Q: A tryptophan sits in a loop of this site, right beside a phenylalanine. The target is a putative PIN family toxin component of a toxin-antitoxin system from unclassified Candidatus Altiarchaeales, and the binder is a nanobody.

The target sequence: MKIVVLDTNILISATFWDGNESKLIEKVEEENVVMVTSPEILDEFRRTLAKDRFPLTSEEIDDTVSRMSLLAMIIHPQTKVNVVKDDLEDNKFLECALDAGADFIVSGDRHLLDLKIFKGIKIVKCKKFLEIFGN

The starting nanobody: EVQLVESGGGTVQPGGSLRLSCEVSGTDVSKLIAGWDRQAPGKQRELVATIDTKGGTGYADSVKGRFAISRDKDKNTVYLEMNNLKPEDTAVYYCDVVWFDYDTGQLLDSWGQGTQVTVSS

This is the structural model for those sequences.
């Protein structure tokens, strides 16, 4: 079973849109893919959901974050990584993926995608991940 | 290439009503999180109403019960119905939208040019 770390925009997309990102979350719900996350990633997800453009109450935000937390294996990364220099916040995805022994990071972020492979971890867009996993 | 054209602003007396329209081109309105912001002279811009991709809505406390946001898929348009208007509702109203771009994997946003609403006796 493949182990994956999702960037924040993938989580946001899966919450509000019916597309490739929500299909990936369905595979996690079906236990065909293992999602791993960290408190740092969940904190960013929560802060993004709290922006007023999203019509969510505090209770709905808490419920949404809790649902994603229950779908994921939560780890507390011990290894620090300073690979992405242009966006230091992106290193948390690498740290989570490395400590979890993840197979993939799924992201649309150019800084992460430009790495292509980090210590055996493949960095791909959601559409590419679904193609690799099988249609 | 997502473009927004606002209309429907104007001058009304207190207690009056207006409907703002935001015509969307370049995408299907049902794929957007849409909203209306307003900015009065000398004040910070504030979110007035929002509607998500599934029809969930949110309103600022100052307009709750008086304003209603909706969208029409056939006309590809977002509406703001404003009822029982008060002088403090005087502002430039902006349509704003957020969508997810599959190609870049990014949340993108766009803003309209604004339409003036003036409530005065």
């Amino acid at each position: 079973m493949k182990i994956v770390v999702l960037d924040t925009n993938i989580l946001i997309s899966a919450t509000f849109w019916d597309g490739n990102e929500s299909k990936l979350i369905e595979k996690v719900e079906e236990e065909n893919v293992v999602m791993v996350t960290s408190p740092e990633i969940l904190d960013e997800f929560r802060r993004t959901l709290a922006k007023d453009r999203f019509p969510l109450t505090s209770e709905e935000i808490d419920d949404t974050v809790s649902r994603m937390s229950l779908l994921a294996m939560i780890i507390h990364p011990q290894t620090k990584v300073n690979v992405v220099k242009d966006d230091l916040e992106d290193n948390k995805f690498l740290e989570c993926a490395l400590d979890a022994g993840a197979d993939f990071i799924v992201s649309g972020d150019r800084h992460l995608l430009d790495l292509k492979i980090f210590k055996g971890i493949k960095i791909v867009k959601c559409k590419k991940f679904l193609e690799i996993f099988g249609n | 290439e997502v473009q927004l054209v606002e209309s429907g602003g104007g001058t009304v007396q207190p207690g009056g009503s207006l409907r703002l329209s935001c015509e969307v081109s370049g995408t299907d309105v049902s794929k957007l999180i849409a909203g209306w912001d307003r900015q009065a002279p000398g004040k910070q811009r504030e979110l007035v109403a929002t509607i998500d991709t599934k029809g969930g809505t949110g309103y600022a406390d100052s307009v709750k019960g008086r304003f209603a946001i909706s969208r029409d898929k056939d006309k590809n348009t977002v509406y703001l119905e404003m009822n029982n208007l008060k002088p403090e509702d005087t502002a430039v109203y902006y349509c704003d939208v957020v969508w997810f771009d599959y190609d870049t994997g990014q949340l993108l946003d766009s803003w309209g040019q604004g339409t003036q609403v003036t409530v005065s006796s």

How do they meet?

A: Every structure and outcome here comes from computation, with nothing measured at the bench. Numbering is sequential along each chain and follows no antibody scheme. That tryptophan, target Trp17, is surrounded by binder Lys31 and Ile33 in CDR1, Thr53 in CDR2, and Phe100 and Leu107 in CDR3. Binder Leu47, Thr50, Asp52 and Val98 meet another target loop, running from Asp52 to Pro55. Each trial is compared with the template, the best design so far.

Q: What does Ile33Met do in the binder's CDR1?

A: It is predicted to bind worse. Isoleucine rests against target Phe16, Trp17, Arg53 and Phe54. Methionine keeps the aromatic neighbors but loses Arg53, and binder Thr50 loses its hydrogen bond to that arginine's backbone. The branched side chain probably fits better between these loops.

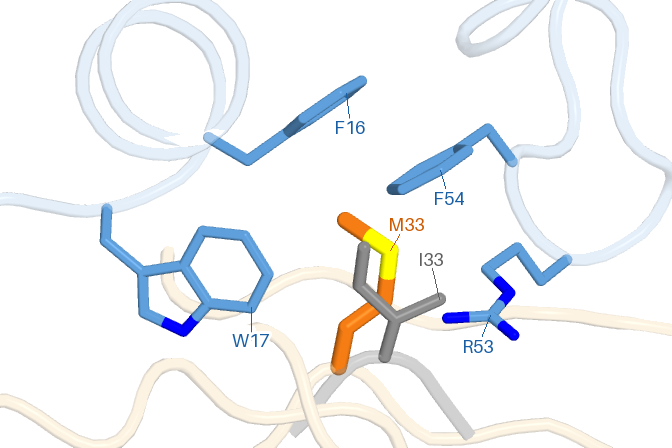
Ile33Met beside target Phe16, Trp17, Arg53 and Phe54, with the old side chain gray, the new one orange and target residues blue. Throughout, dashed lines are the polar contacts of just the one model drawn; a bond that most other predictions lack is treated as absent in the text.

Q: And Asp52Tyr in CDR2?

A: It scores below the template. Tyrosine keeps aspartate's contact with target Pro55 and also reaches Phe16. However, binder Leu47 shifts from target Asp52 to Pro55, and the Thr50 hydrogen bond disappears again. The ring may gain its contact by displacing its neighbors.

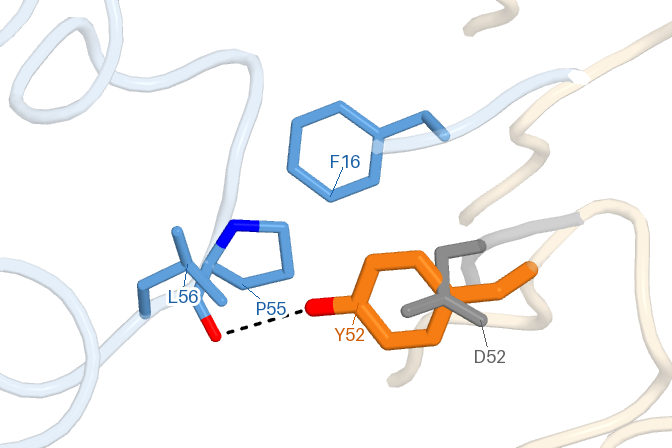
Asp52Tyr with target Phe16, Pro55 and Leu56.

Q: How does Thr104Val fare in CDR3?

A: It outperforms the starting design in silico and becomes the template. Threonine only grazes target Gly108, while valine grazes Lys125 too. Elsewhere, binder Asp52 gains contact with target Phe16, and binder Gln106 with Gly108. Since valine itself touches so little, swapping hydroxyl for methyl may help indirectly, through how the loops settle.

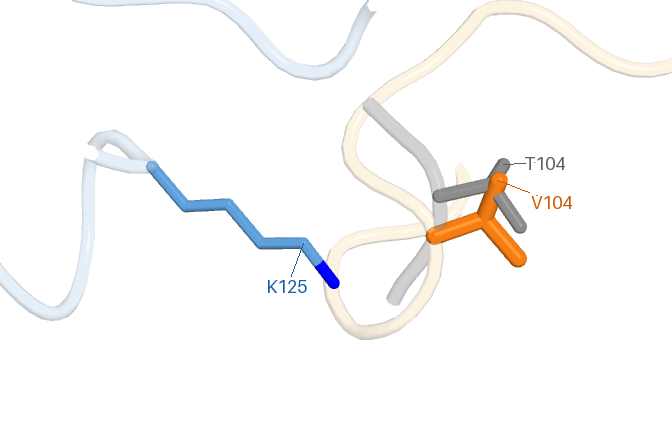
Thr104Val near target Lys125.

Q: What about reversing a CDR1 charge with Lys31Asp?

A: Predicted binding is about the same, so lysine stays. Either residue hydrogen-bonds to target Trp17 through its own backbone, which probably explains the indifference to charge.

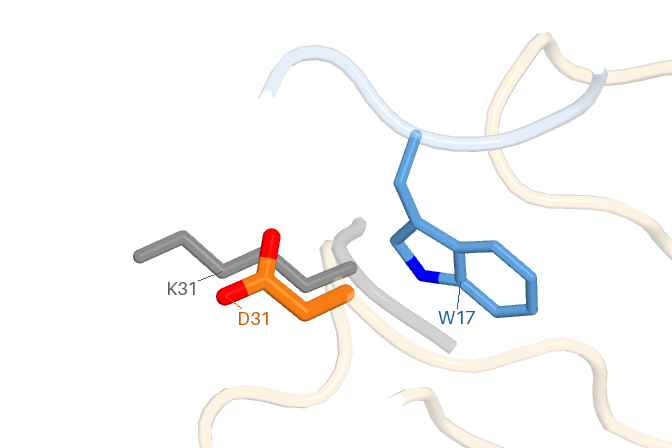
Lys31Asp next to target Trp17.

Q: What happens with Tyr102Trp in CDR3?

A: It scores level with the template and is not kept. Tyrosine lies against target Gly19 and Glu21. Tryptophan retains Gly19 and hydrogen-bonds to Glu21, apparently an even exchange.

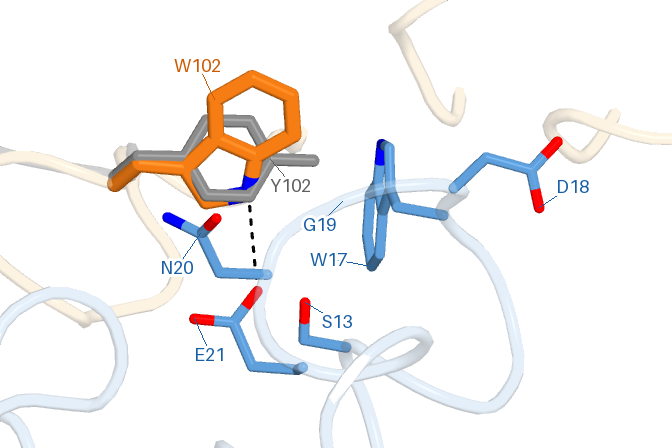
Tyr102Trp with target Ser13 and the stretch from Trp17 to Glu21.

Q: And Gln106Tyr, further along that loop?

A: This mutation is computed to be unfavorable. Glutamine sits against target Gly108, whereas tyrosine only brushes Gly108 and Asn9. The rigid ring seems unable to settle where the slimmer, flexible side chain does.

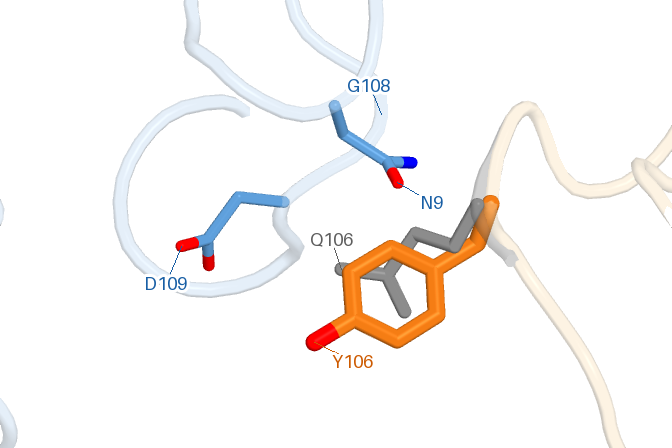
Gln106Tyr near target Asn9, Gly108 and Asp109.

Q: What does Leu107Ile do next door?

A: The design is predicted to bind more weakly. Leucine touches target Asn9, Ile12 and Trp17, and isoleucine loses Trp17. Target Arg53 also changes partners, gaining a salt bridge with binder Asp109 but losing one with Asp37, along with its contacts to Ile33 and Leu47. Moving the branch toward the backbone plausibly costs the reach needed for the tryptophan.

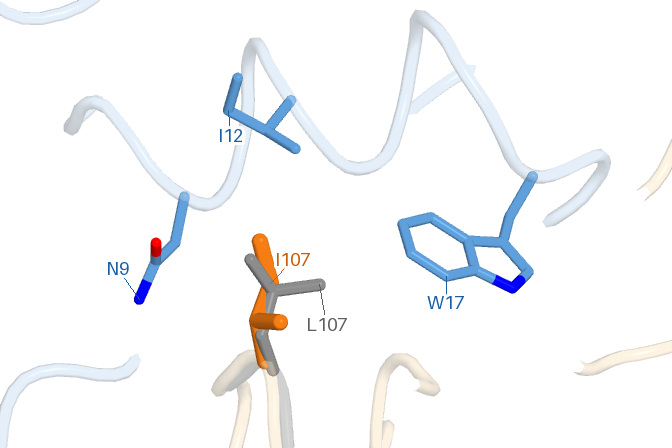
Leu107Ile with target Asn9, Ile12 and Trp17.

Q: How about Gly58Ser in CDR2?

A: It underperforms in silico. Serine makes fuller contact with target Pro55, which glycine hardly reaches, but target Arg53 again trades binder Ile33, Asp37 and Leu47 for Asp109. That rearrangement may outweigh the local gain.

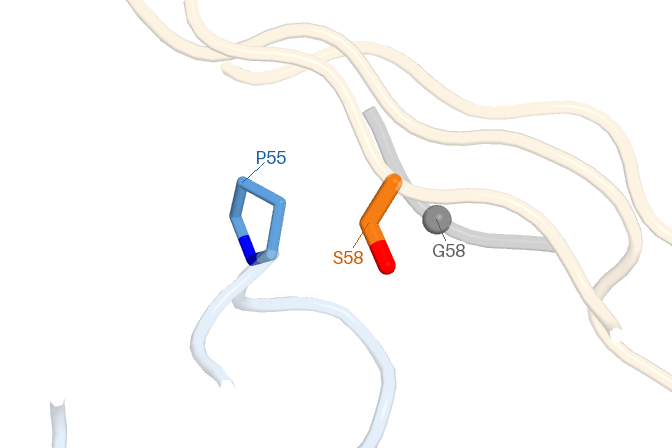
Gly58Ser beside target Pro55.

Q: What comes of Asp103Phe in CDR3?

A: It scores below the template. The backbone hydrogen bond to target Lys125 survives, but the ring finds no new partner, and binder Asp52 loses target Phe16. Leaving a hydrophobic group exposed may be costly, though the contacts do not settle the cause.

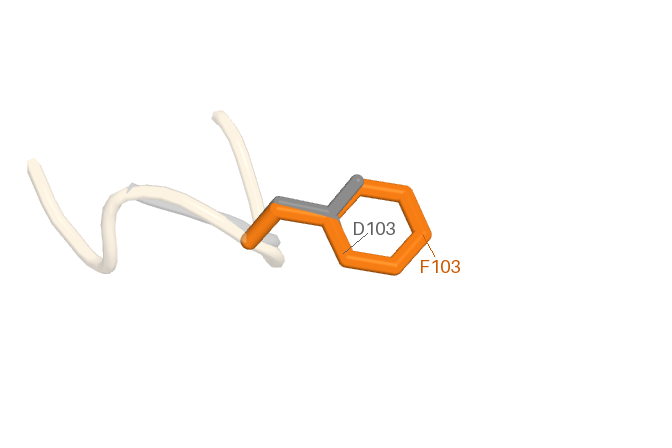
Asp103Phe, with no target residue close enough to be drawn.

Q: And Phe100Lys, also in CDR3?

A: It is predicted to bind far worse. Phenylalanine lies against target Asn9, Ser13, Trp17 and Glu21. Lysine keeps Trp17 and forms a salt bridge with Glu21, but gives up Asn9 and Ser13. Binder Tyr102 also loses target Gly19 and Glu21, while binder Asp103 exchanges its backbone hydrogen bond to Lys125 for a salt bridge. The ring appears to fill this space and position the loop in a way the charge pairs cannot replace.

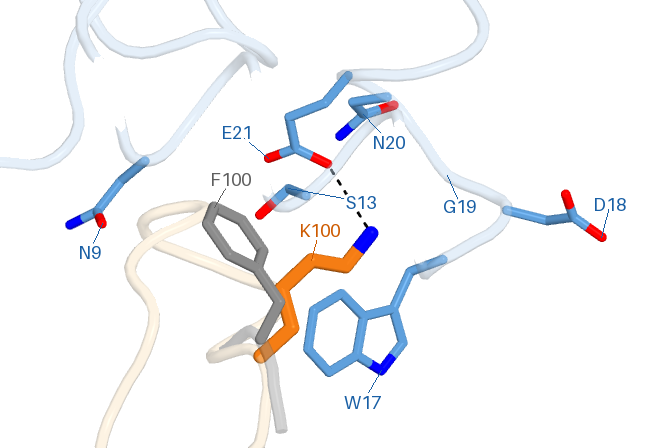
Phe100Lys among target residues including Asn9, Ser13, Trp17 and Glu21.

Q: What does Lys54Arg do in CDR2?

A: The design is predicted to bind more tightly, so Arg54 joins Val104 in the template. Lysine hydrogen-bonds to the backbone of target Thr15, whereas arginine leans on Phe16. Its flat guanidinium group suits an aromatic neighbor, which may explain the gain even though binder Asp37 loses its salt bridge with target Arg53.

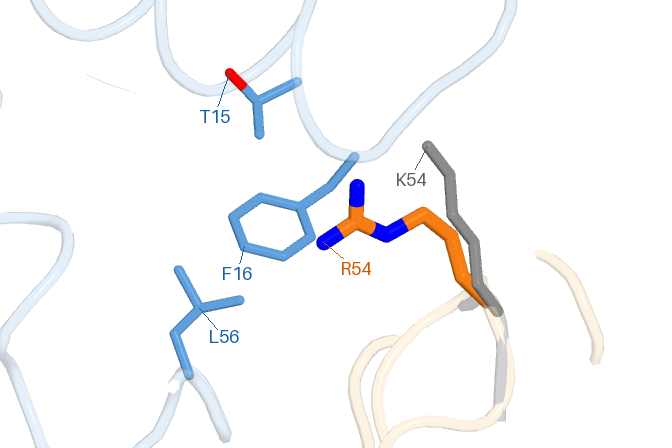
Lys54Arg with target Thr15, Phe16 and Leu56.

Q: How does the adjacent Thr53Val fare?

A: It is computed to be unfavorable. Valine preserves contact with target Trp17 but has no hydroxyl, and the hydrogen bond to the Phe16 backbone goes. Binder Arg54 picks up a bond to that backbone and a salt bridge with target Asp18, yet binder Asp52 loses Phe16 and Gln106 loses a hydrogen bond to target Asn9. Unlike at position 104, threonine's hydroxyl seems to have a job here.

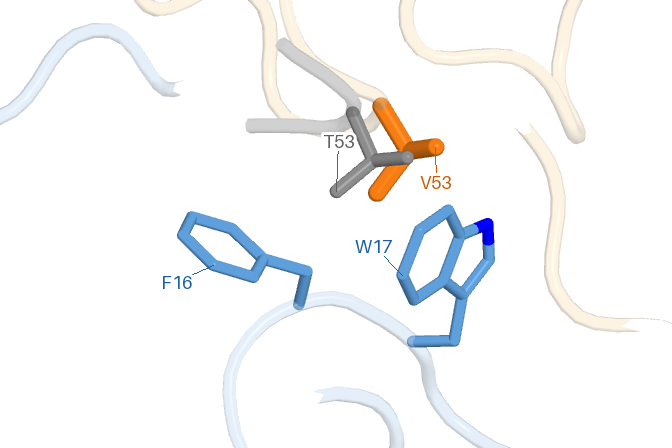
Thr53Val beside target Phe16 and Trp17.

Q: What about Tyr102Glu in CDR3?

A: It scores above the template and is carried forward. Glutamate replaces tyrosine's contacts at target Gly19 and Glu21 by nestling against Asn20 and hydrogen-bonding to its backbone and side chain. Those bonds apparently outweigh the nearby negative charge of Glu21. Since tryptophan's bond to Glu21 brings no gain, the benefit probably lies in engaging Asn20.

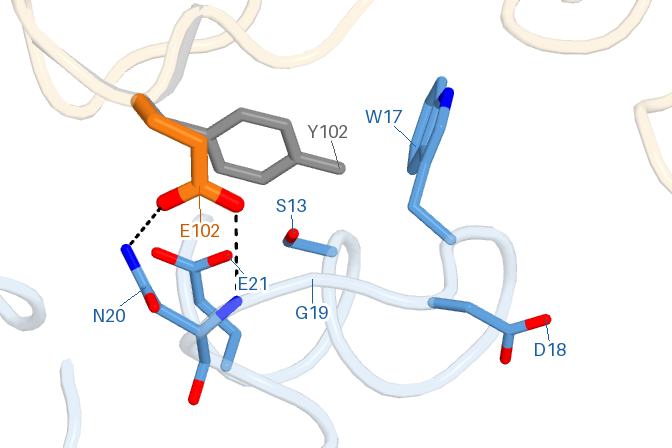
Tyr102Glu with target residues including Gly19, Asn20 and Glu21.

Q: With Glu102 in place, how does Phe100Lys do?

A: It underperforms in silico by a wide margin again. Lysine pairs with target Glu21 and loses Asn9 and Ser13, while binder Glu102 loses its whole hold on Asn20. New contacts from binder Asp103 to target Lys125 and from Val104 to Gly108 do not compensate. In both backgrounds, the ring seems to support position 102.

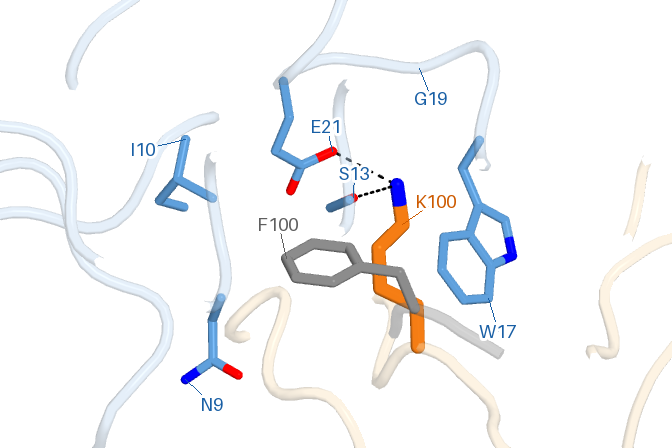
Phe100Lys with target Asn9, Ile10, Ser13, Trp17, Gly19 and Glu21.

Q: And Lys31Leu in CDR1?

A: The prediction is essentially unchanged, and the template stands. Leucine makes the same backbone hydrogen bond to target Trp17 as lysine and aspartate, suggesting that the side chain matters little.

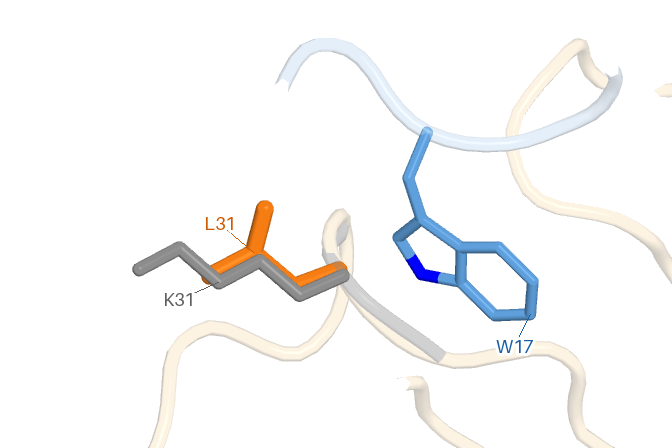
Lys31Leu next to target Trp17.

Q: What happens with Thr57Tyr in CDR2?

A: It scores about the same, so threonine remains. Both residues merely skim target Pro55, and the extra bulk finds nothing more to touch.

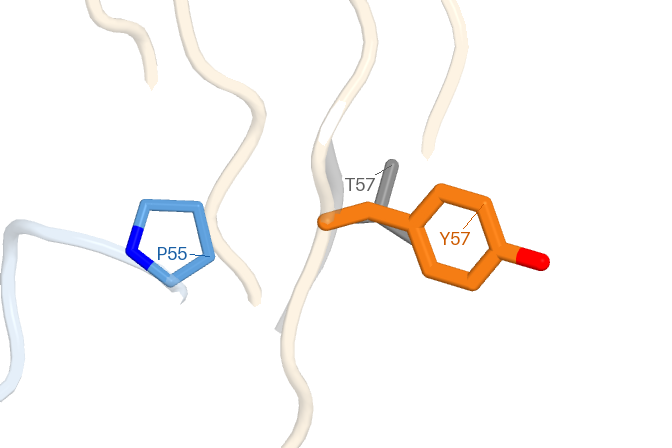
Thr57Tyr near target Pro55.

Q: How about Gly105Ala in CDR3?

A: It is computed to be neutral and is not adopted. Glycine lightly touches target Gly108, while alanine rests against Lys125. Binder Asp103 loses a salt bridge with target Lys127, so gain and loss may cancel.

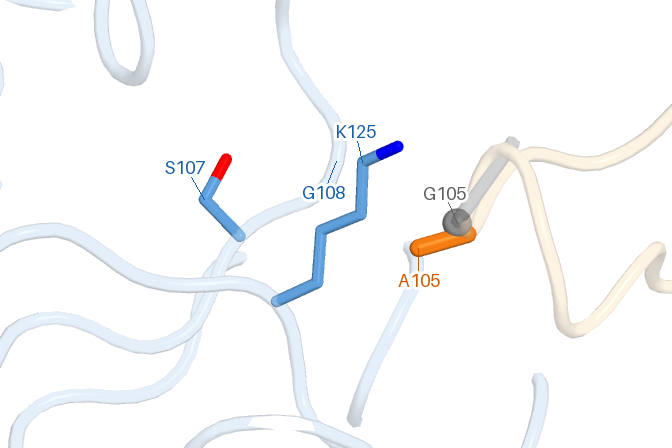
Gly105Ala with target Ser107, Gly108 and Lys125.

Q: What does Leu107Ile do on the current template?

A: Once more it is predicted to bind worse. Isoleucine keeps target Asn9 and Ile12 but loses Trp17. Binder Val98 now reaches that tryptophan, but binder Asp52 loses Phe16 and Phe100 loses Asn9. The missing contact from position 107 to Trp17 is common to both trials, making it the likeliest cause.

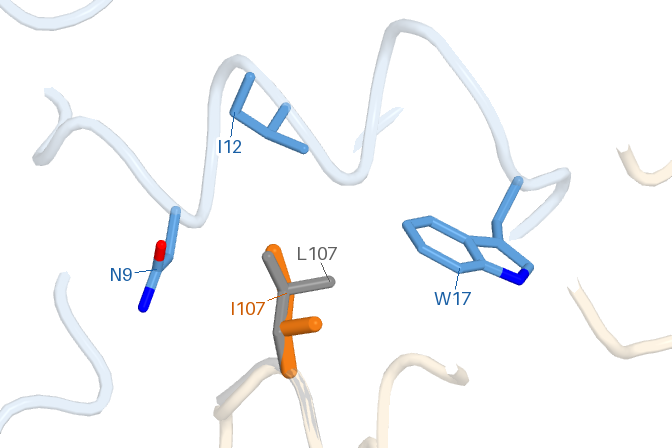
Leu107Ile beside target Asn9, Ile12 and Trp17.

Q: Which design comes out best overall?

A: The one carrying Lys54Arg/Tyr102Glu/Thr104Val. It is predicted to bind far better than the start, and its interface is modelled with confidence. In that structure, binder Arg54 both touches target Phe16 and hydrogen-bonds to the Thr15 backbone.

Its sequence: EVQLVESGGGTVQPGGSLRLSCEVSGTDVSKLIAGWDRQAPGKQRELVATIDTRGGTGYADSVKGRFAISRDKDKNTVYLEMNNLKPEDTAVYYCDVVWFDEDVGQLLDSWGQGTQVTVSS

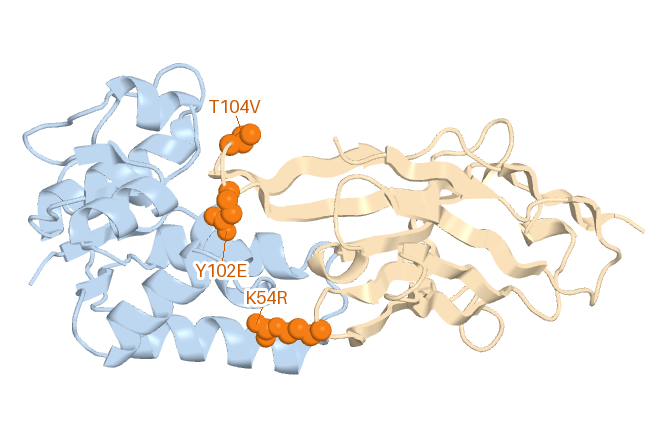
The whole final complex, with the target pale blue, the binder pale orange and the side chains of Lys54Arg/Tyr102Glu/Thr104Val as orange spheres.

Q: So what does this target want from a binder?

A: The predictions favor a closely fitted hydrophobic core around target Trp17, with a branched isoleucine at binder position 33, an aromatic ring at 100 and leucine's reach at 107. Around it they favor polar groups with specific partners: binder Thr50 and Thr53 for the backbones of target Arg53 and Phe16, Arg54 against Phe16, Glu102 for Asn20, and Gln106 by Asn9 and Gly108. Valine is preferred to threonine at 104, while binder positions 31, 57 and 105 tolerate the replacements tried without benefit.

Above all, the predictions argue against trading the ring at 100 for lysine, even with a salt bridge on offer. They also disfavor bulky aromatics at binder positions 52, 103 and 106, serine at 58, removing the hydroxyl at 53, and reshaping 33 or 107. An added contact is best judged together with what its neighbors lose.